A tryptophan, presenting its broad ring from a loop, was the landmark of the binding site on this target, a bacterial pentapeptide repeat-containing protein. The binder was a 69-residue minibinder that met the site with two helices and the loop between them. Every structure and binding change described here was computed by a predictive model, not measured.

Target sequence: MSNKNHLEILKMGAEKWNSWRKENPHETPDFSWANLPEMDLQNYNFKNANLKLAFCKSCNFTNANFENANLYGANFENANCSNANFSGANLEGALIKNAILKNSNLSDCNFRLVNLEGSNLQGADLSGSKKLKIDQISRVSTLYEAKLSERITEKLLAISPHLFRKSNQ

Starting binder: MTKEEADQVREEMEKALEDLAEIFAPVDDEPDSLEITPDKIYREEAKQRAYDIVAGGTEKVHEYEKEQQ

Predicted structure:
């Protein structure tokens, strides 16, 4: 279960949270099973944090840092993760349905069993993705300007070329 | 809901993901295929059931914890 002290500091805002992270670089934030819906968490540093099975539906994570975070089974449905850094994160089983991941760094993430349905991956970096299947990535709303492996790109262009086209906005 | 019922929902959510991981373990590194087979249908249905359990469970636990605050 989540750490109560970490939750208290989290609620003090990004500047206080990020200052605490800088002063405590070896502490692993624990937000496992945390109840964090509809929060404004933009610019928060969650590097290496444990968000296993956290409830983060409809959060604003714009510019947040999730580098190497544990997001196993986390609920990010309808979240705004624009420009967020997920590099190296474990997303296994995560619910990312209808999320905004525009210009996010998703490099080297574990996508095993991730629900990406309806998500916006415009400009996202998915290089080095692990366990990413065509039936997951084909269900997104857009991959316009996204970075994918050549193999996945070729397969998607054959079955769903519209994903790579610029939308009406 | 009681604390015990919320704990049971949490256990069901973890179990759903663990069971799904075991179901997909044999095909993790296999190339994608567009062929529709009985095994593929079974796995897709299992995946959808697990997503529903986790999504519904997180909402139930959320409502329980909101009432405790």
């Amino acid at each position: 279960m989540s750490n109560k002290n970490h939750l208290e500091i989290l609620k003090m805002g990004a500047e206080k949270w990020n200052s605490w992270r800088k002063e405590n670089p070896h502490e692993t934030p624990d937000f496992s099973w945390a109840n964090l819906p509809e929060m404004d968490l933009q610019n928060y540093n969650f590097k290496n944090a444990n968000l296993k099975l956290a409830f983060c539906k409809s959060c604003n994570f714009t510019n947040a840092n999730f580098e190497n975070a544990n997001l196993y089974g986390a609920n990010f449905e309808n979240a705004n993760c624009s420009n967020a850094n997920f590099s190296g994160a474990n997303l296994e089983g995560a619910l990312i349905k209808n999320a905004i991941l525009k210009n996010s760094n998703l490099s080297d993430c574990n996508f095993r069993l991730v629900n990406l349905e309806g998500s916006n991956l415009q400009g996202a970096d998915l290089s080095g993705s692990k366990k990413l299947k065509i039936d997951q990535i084909s269900r997104v709303s857009t991959l316009y300007e996204a970075k994918l492996s050549e193999r996945i790109t070729e397969k998607l262009l054959a079955i769903s070329p519209h994903l790579f086209r610029k939308s009406n906005q | 809901m009681t604390k015990e019922e919320a704990d049971q929902v949490r256990e069901e959510m973890e179990k759903a993901l663990e069971d799904l991981a075991e179901i997909f373990a044999p095909v993790d590194d296999e190339p994608d295929s567009l062929e529709i087979t009985p095994d593929k249908i079974y796995r897709e249905e299992a995946k959808q059931r697990a997503y529903d359990i986790v999504a519904g469970g997180t909402e139930k636990v959320h409502e329980y914890e909101k009432e405790q605050q």

Each variant was made from, and compared with, the current lead, meaning the best design up to that point.

## Variant 1: Q8E

Gln8, in the binder's first helix, had no steady contact with the target. Carrying Q8E, the binder was predicted to bind less well than the starting design. The model could not place it on the target with confidence, and since the glutamine had made no lasting contact, the interface offered no explanation.

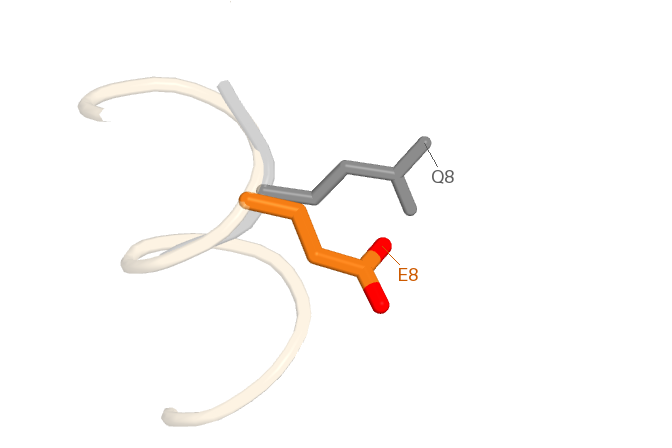
Close-up of Q8E, with no target residue near enough to draw; close-ups show the old side chain in gray, the new one in orange and target residues in blue. Each close-up shows one of several predicted models, with close polar atoms joined by dashes; some don't hold up in repeat predictions, and the text doesn't count them.

## Variant 2: A21E

The binder's Ala21, also in the first helix, hydrogen bonded through its backbone to the target's Arg112. With A21E, predicted binding deteriorated sharply, and no reliable arrangement of the complex emerged. Glutamate is much longer than alanine and may not have fitted so near the target, where Glu92 could also have repelled it.

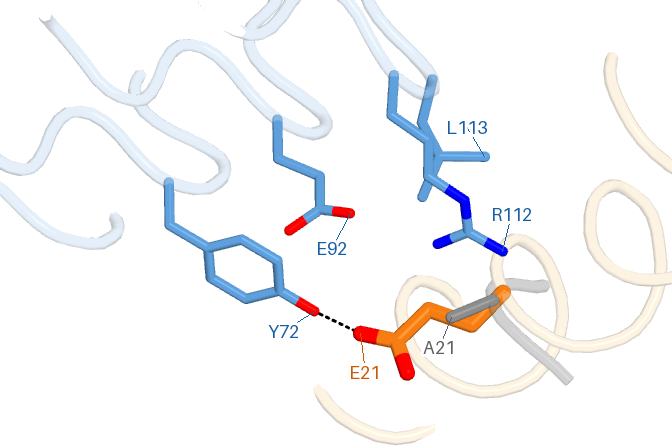
A21E with the target's Tyr72, Glu92, Arg112 and Leu113.

## Variant 3: D29N

Asp29, in the binder's loop, formed a salt bridge with the target's Lys131. D29N sent predicted binding steeply upward, and this variant became the current lead. Asn29 made no steady contact, and the binder's Val27 lost its backbone hydrogen bond to the target's Lys133, so the contacts did not explain the gain. Removing one charge from a loop crowded with acids may have eased repulsion within the binder.

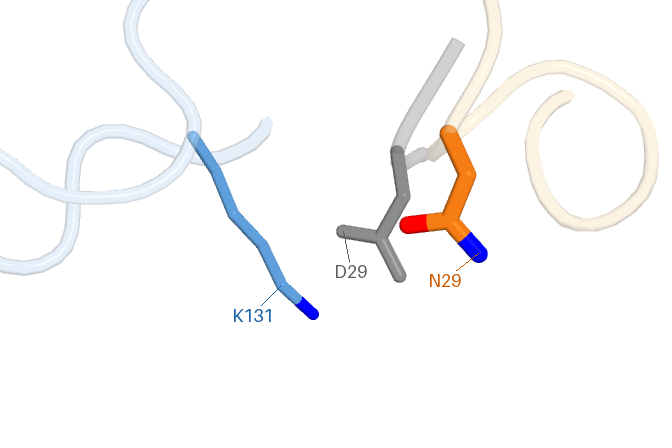
D29N with the target's Lys131.

## Variant 4: F24N

Phe24, late in the binder's first helix, packed against the target's Leu113. The F24N variant was expected to bind less tightly than the current lead. Asn24 still touched Leu113, and the binder's Val27 regained its backbone hydrogen bond, but a small polar amide was probably a poor substitute for a broad nonpolar ring against leucine.

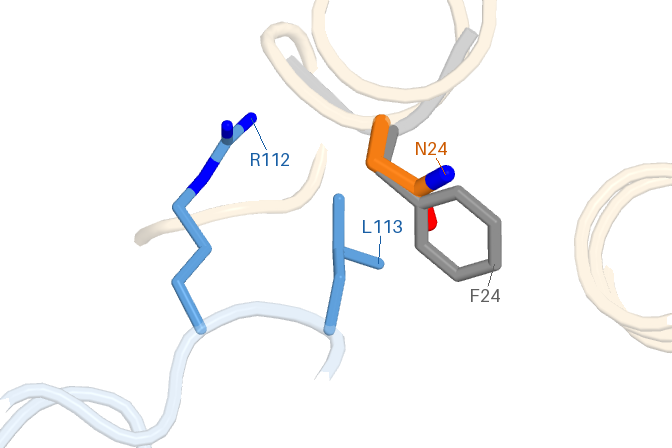
F24N with the target's Arg112 and Leu113.

## Variant 5: Y51F

Tyr51, in the binder's second helix, lay against the target's Leu95, Leu113 and Asn115 and hydrogen bonded to the backbone of Leu113 and Val114. With Y51F in place, modelled binding was impaired. Phe51 kept the packing but, lacking a hydroxyl, lost the hydrogen bonds. The binder's Asp28 also lost its backbone bond to the target's Lys133. The hydroxyl probably helped fix the helix in position.

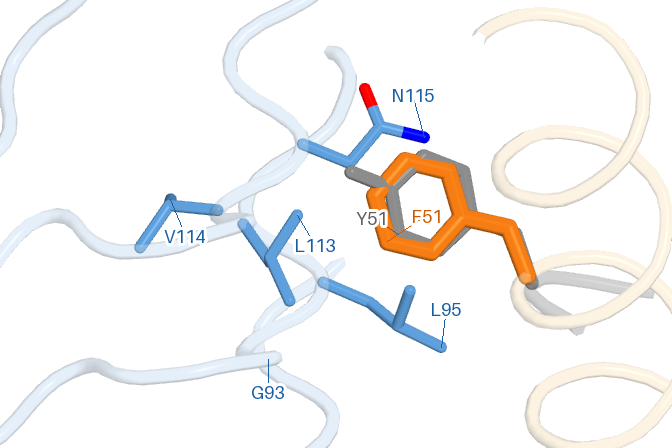
Y51F with the target's Gly93, Leu95, Leu113, Val114 and Asn115.

## Variant 6: F24V

This swap put valine in place of the binder's Phe24, the ring resting on the target's Leu113. Computed binding fell below that of the current lead. As with asparagine, the contact with Leu113 survived and the binder's Val27 recovered its backbone bond. Since a small nonpolar residue also fell short, the size of the ring seemed to matter as well as its hydrophobicity.

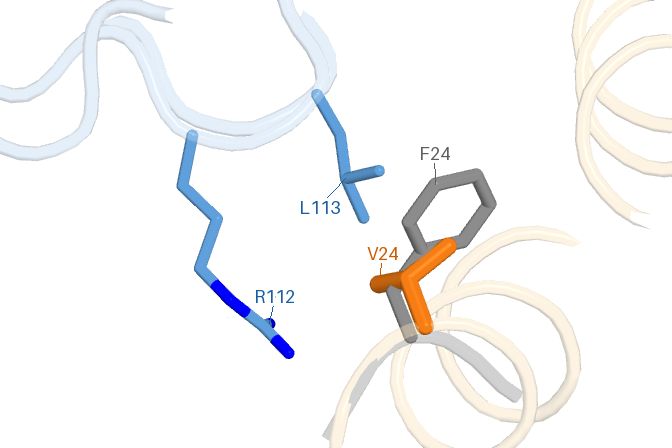
F24V with the target's Arg112 and Leu113.

## Variant 7: Q8E

The binder's Gln8, still without a steady target contact, was swapped for glutamate, this time alongside D29N. Predicted binding moved upward, and Q8E+D29N became the current lead. Glu8 made no steady contact either. Elsewhere, the binder's Glu65 gained a hydrogen bond to the target's Asn35, while its Tyr51 lost the one to Val114. The effect was presumably indirect, and it showed that the same swap could go opposite ways in different backgrounds.

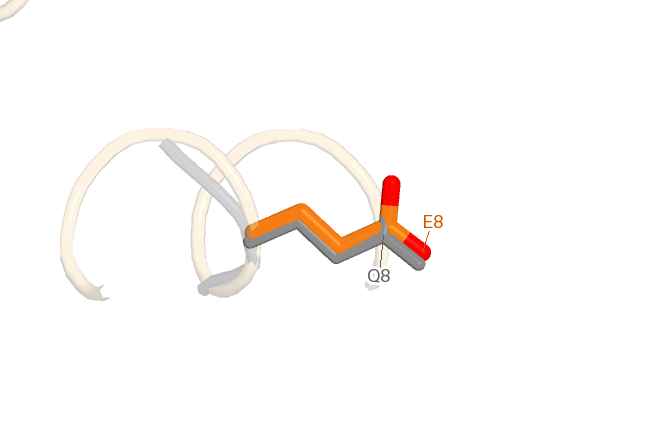
Q8E, with no target residue close enough to be drawn.

## Variant 8: V61I

Val61, in the binder's second helix, made no lasting contact with the target. The V61I variant was expected to bind more tightly, and it took over as the current lead. Ile61 reached the target's Trp33, and the binder's Asp28 gained a salt bridge to the target's Lys131. Isoleucine's extra carbon probably closed a small gap beside the tryptophan ring.

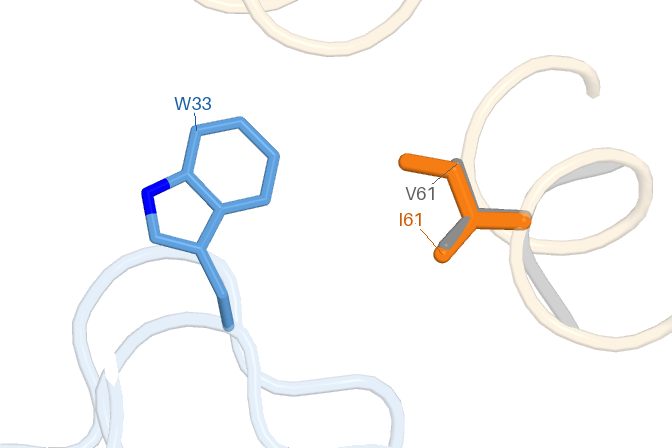
V61I with the target's Trp33.

## Variant 9: A21V

Here valine replaced the binder's Ala21, whose backbone bonded to the target's Arg112. Carrying A21V, the binder was predicted to bind more weakly than the current lead. Val21 kept the hydrogen bond and added packing on Arg112, and the binder's Glu65 settled against the target's Asn35. Together with the glutamate result, this suggested that the position had little room for anything larger than alanine.

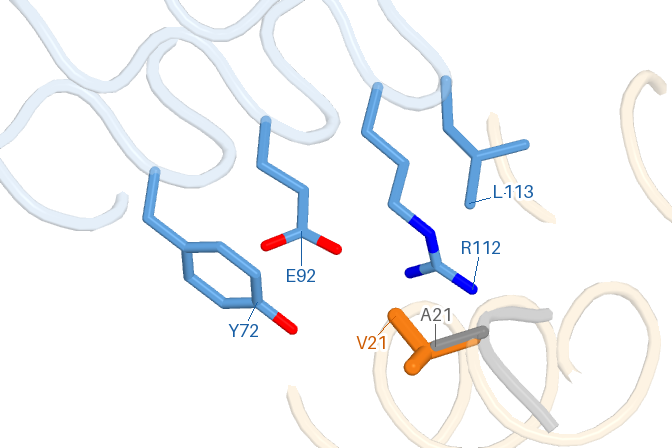
A21V with the target's Tyr72, Glu92, Arg112 and Leu113.

## Variant 10: E65K

Glu65, near the end of the binder's second helix, hydrogen bonded to the target's Asn35. With E65K, modelled binding deteriorated. Lys65 only packed against Asn35. The binder's Tyr51 gained contacts with the target's Leu113 and Val114, while its Asp28 lost the bridge to Lys131. A positive charge may have been unwelcome facing a site already rich in lysine and arginine.

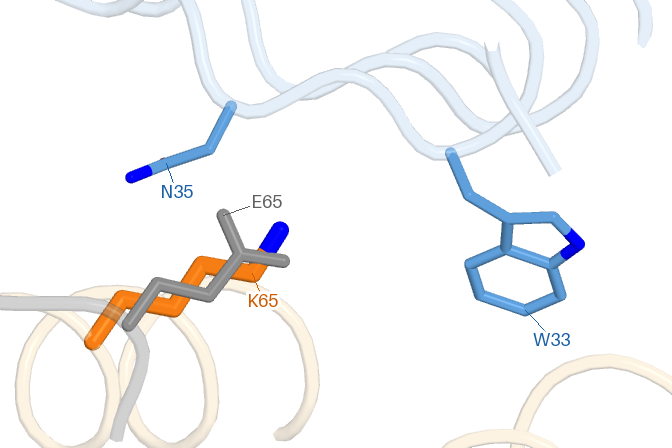
E65K with the target's Trp33 and Asn35.

## Variant 11: D32Y

Asp32, in the binder's loop, packed on the target's Lys133 and Ile134, hydrogen bonded to the Ile134 backbone and formed a salt bridge with Arg151. D32Y shifted predicted binding downward. Tyr32 lay against the target's Ile134, Asp135 and Ile159 but made neither polar bond, and the binder's Asp28, Glu30 and Glu65 lost polar contacts too. The small carboxylate had probably anchored the loop in a way a ring could not.

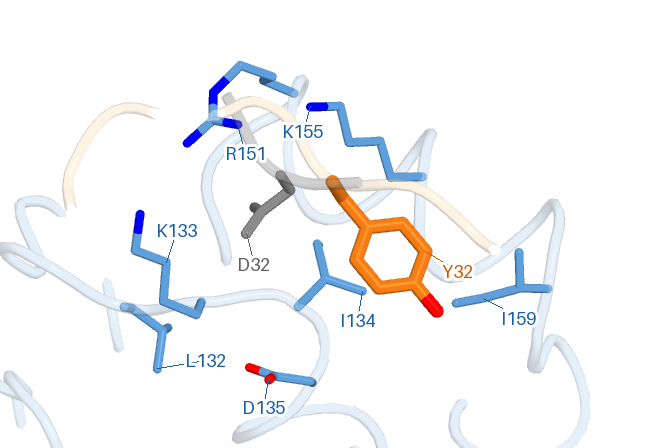
D32Y with nearby target residues, including Lys133, Ile134, Asp135, Arg151 and Ile159.

## Variant 12: L20V

Leu20, in the binder's first helix, packed against the target's Leu113. The L20V variant was expected to bind about as well as the current lead, which was retained. Val20 only grazed Leu113, while the binder's Tyr51 gained packing on that leucine and hydrogen bonds to the backbone of the target's Val114 and Asn115. Close contact from position 20 appeared dispensable.

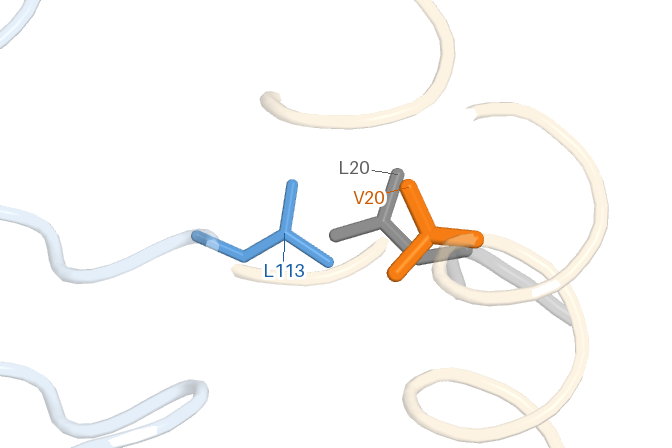
L20V with the target's Leu113.

## Variant 13: L20F

The binder's Leu20, resting on the target's Leu113, was next exchanged for phenylalanine. With this swap, predicted binding was severely impaired. Phe20 still packed on Leu113, and the binder's Tyr51 gained the same contacts as with valine, so the contacts did not account for the drop. A rigid ring may have crowded a space that accepted smaller aliphatic side chains.

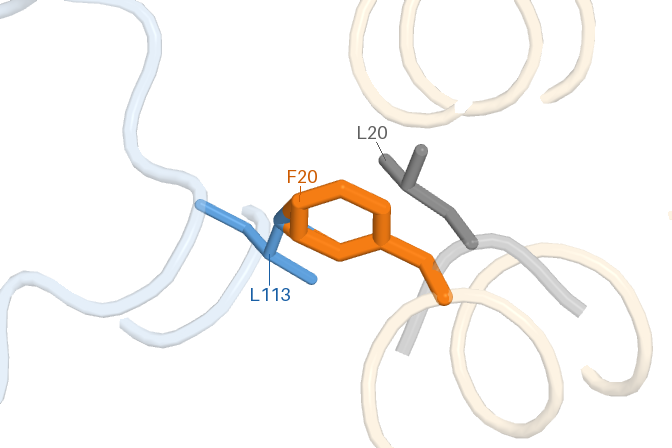
L20F with the target's Leu113.

## Variant 14: E30Y

Glu30, in the binder's loop, hydrogen bonded through its backbone to the target's Lys133. With E30Y, computed binding declined from that of the current lead. Tyr30 scarcely reached Lys133 and the bond was gone, although the binder's Glu65 gained packing on the target's Asn35. Because the lost bond belonged to the backbone, the swap probably altered how the loop sat.

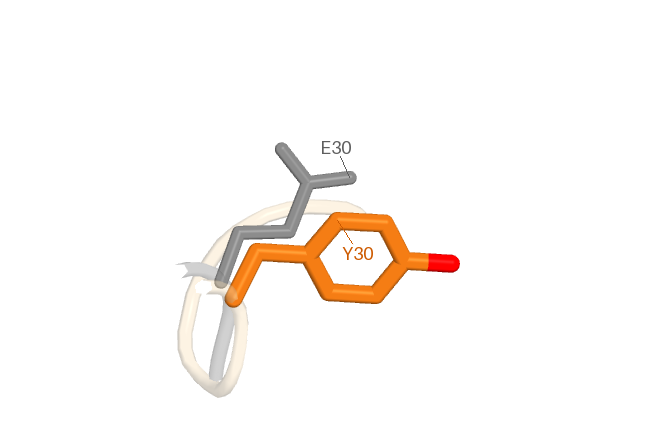
E30Y, with no target residue near enough to be drawn.

## Variant 15: T58S

Thr58, in the binder's second helix, packed on the target's Phe55 and hydrogen bonded to Asn75. T58S moved predicted binding upward and was carried into the current lead. Ser58 kept the Phe55 contact but not the hydrogen bond. The binder's Glu65 gained packing on the target's Asn35, and its Asp28 lost the bridge to Lys131. The contacts gave no clear reason, though dropping a methyl group may have let the helix settle more comfortably.

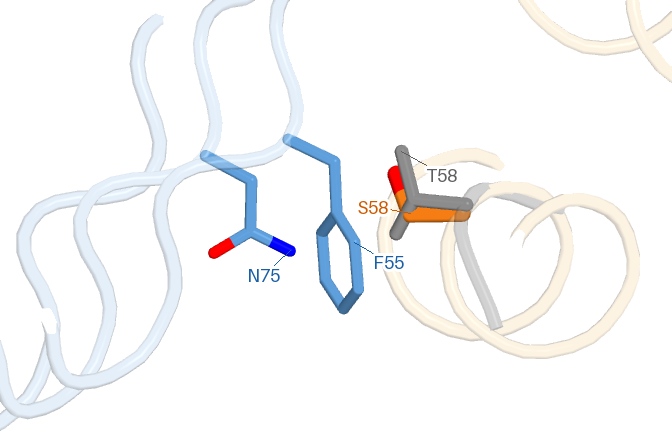
T58S with the target's Phe55 and Asn75.

## Variant 16: E65L

The binder's Glu65 now both packed on and hydrogen bonded to the target's Asn35. The E65L variant was expected to bind about as tightly as the current lead, and the swap was not kept. Leu65 retained only the packing, and the binder's Asp28 regained its bridge to the target's Lys131. The hydrogen bond thus seemed optional, pointing to charge as the likelier trouble with lysine here.

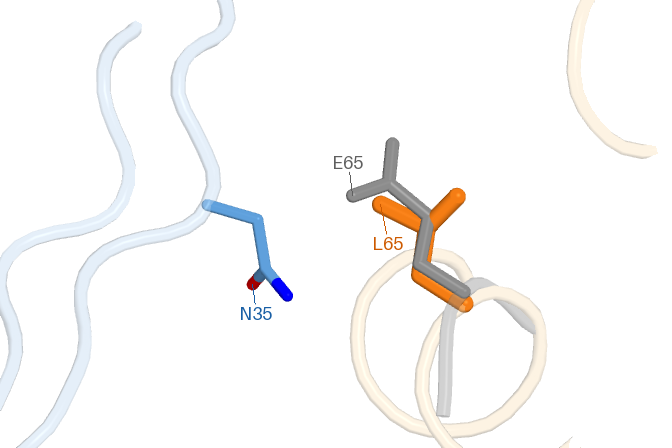
E65L with the target's Asn35.

## Variant 17: K47Y

Lys47, in the binder's second helix, packed on the target's Leu113 and formed a salt bridge with Asp135. Carrying K47Y, the binder was predicted to bind less well. Tyr47 packed on the target's Leu113 and Asn115 and bonded to the backbone of Val114 and Asn115, and the binder's Val27 and Asp28 regained polar contacts. These additions apparently could not replace the charge pairing with Asp135, which also lay close to the binder's negatively charged Glu44.

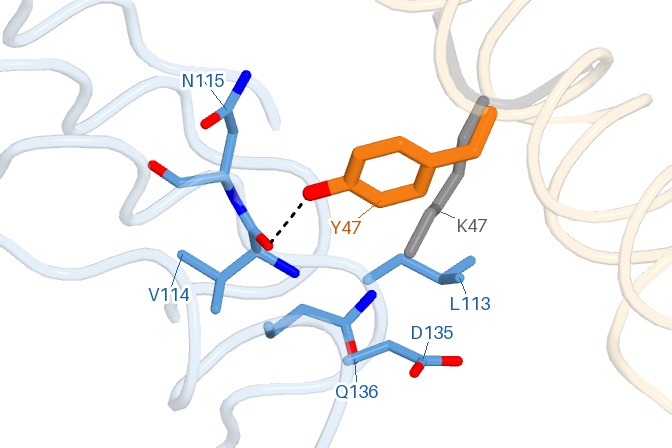
K47Y with the target's Leu113, Val114, Asn115, Asp135 and Gln136.

## Variant 18: E14F

Glu14, in the binder's first helix, packed on the target's Trp33 and Leu53 and formed a salt bridge with Lys52. With E14F, modelled binding deteriorated against the current lead. Phe14 spread over the target's Trp33, Lys52, Leu53 and Tyr72, but had no charge to offer the lysine. The salt bridge was probably worth more than the wider packing.

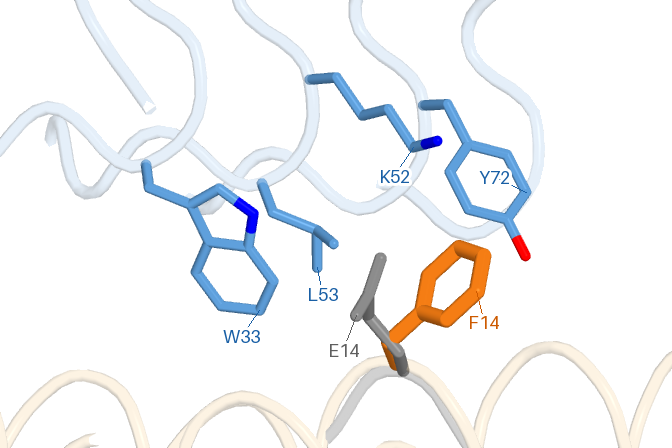
E14F with the target's Trp33, Lys52, Leu53 and Tyr72.

## Variant 19: R10W

Arg10, in the binder's first helix, lay against the target's Met1 and Trp33. R10W sent predicted binding steeply downward. Trp10 packed on the target's Trp33 and Leu53, but the binder's Met13 and Glu14 both lost contact with Trp33, and its Asp32 lost the bond to the target's Ile134 backbone. The bulky ring probably displaced its neighbors, where a slender, flexible arginine had left them room.

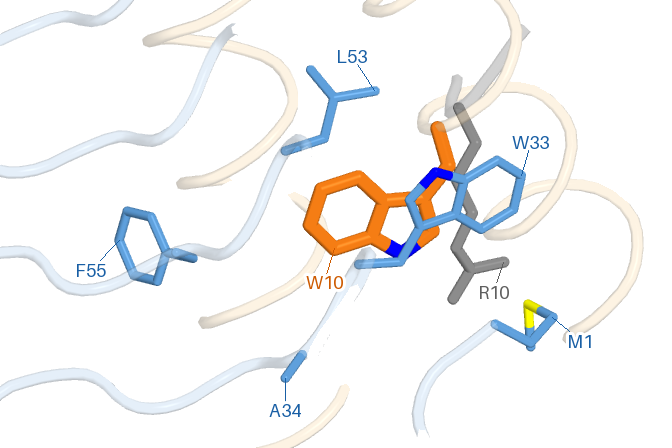
R10W with the target's Met1, Trp33, Ala34, Leu53 and Phe55.

## The final design and what the target wanted

The best design overall carried Q8E+D29N+T58S+V61I. It was predicted to bind far better than the starting design, with a confidently modelled interface.

Final binder: MTKEEADEVREEMEKALEDLAEIFAPVDNEPDSLEITPDKIYREEAKQRAYDIVAGGSEKIHEYEKEQQ

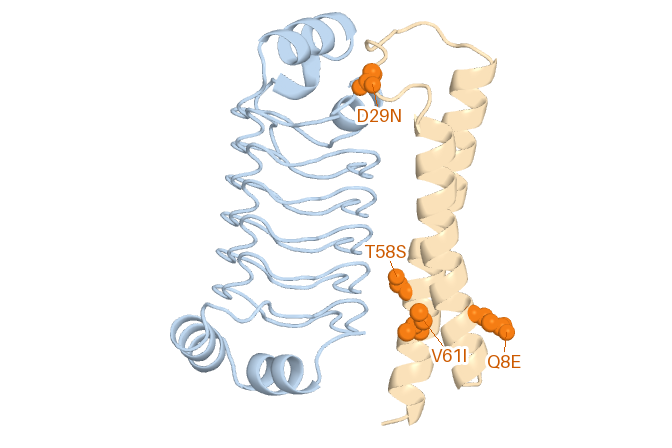
The whole final complex, with the target in pale blue, the binder in pale orange and the side chains that differ from the start as orange spheres.

The predictions favored close-fitting packing around two target residues. Trp33 was covered by the binder's Arg10, Met13 and Glu14, and isoleucine was preferred to valine at nearby position 61, although its contact did not persist in the final model. The target's Leu113 was best met by a large ring at binder position 24, leucine or valine at 20, and a tyrosine at 51 whose hydroxyl could reach the target backbone. Small residues suited binder positions 21 and 58, with alanine beside the target's Arg112 and serine against Phe55.

The predictions also favored specific charge pairs: the binder's Glu14 with the target's Lys52, Asp32 with Arg151, and Lys47 with Asp135. In the binder's loop, neutral asparagine at 29 gave the largest modelled gain despite costing a salt bridge, and glutamate outdid tyrosine at 30. Glutamate at binder position 8 helped only once Asn29 was present.

The swaps to avoid, by these predictions, were new aromatic rings at binder positions 10, 14, 20, 30, 32 and 47, added bulk at 21, a smaller residue at 24, loss of the hydroxyl at 51 and lysine at 65. Extra contacts alone were a poor guide to predicted binding.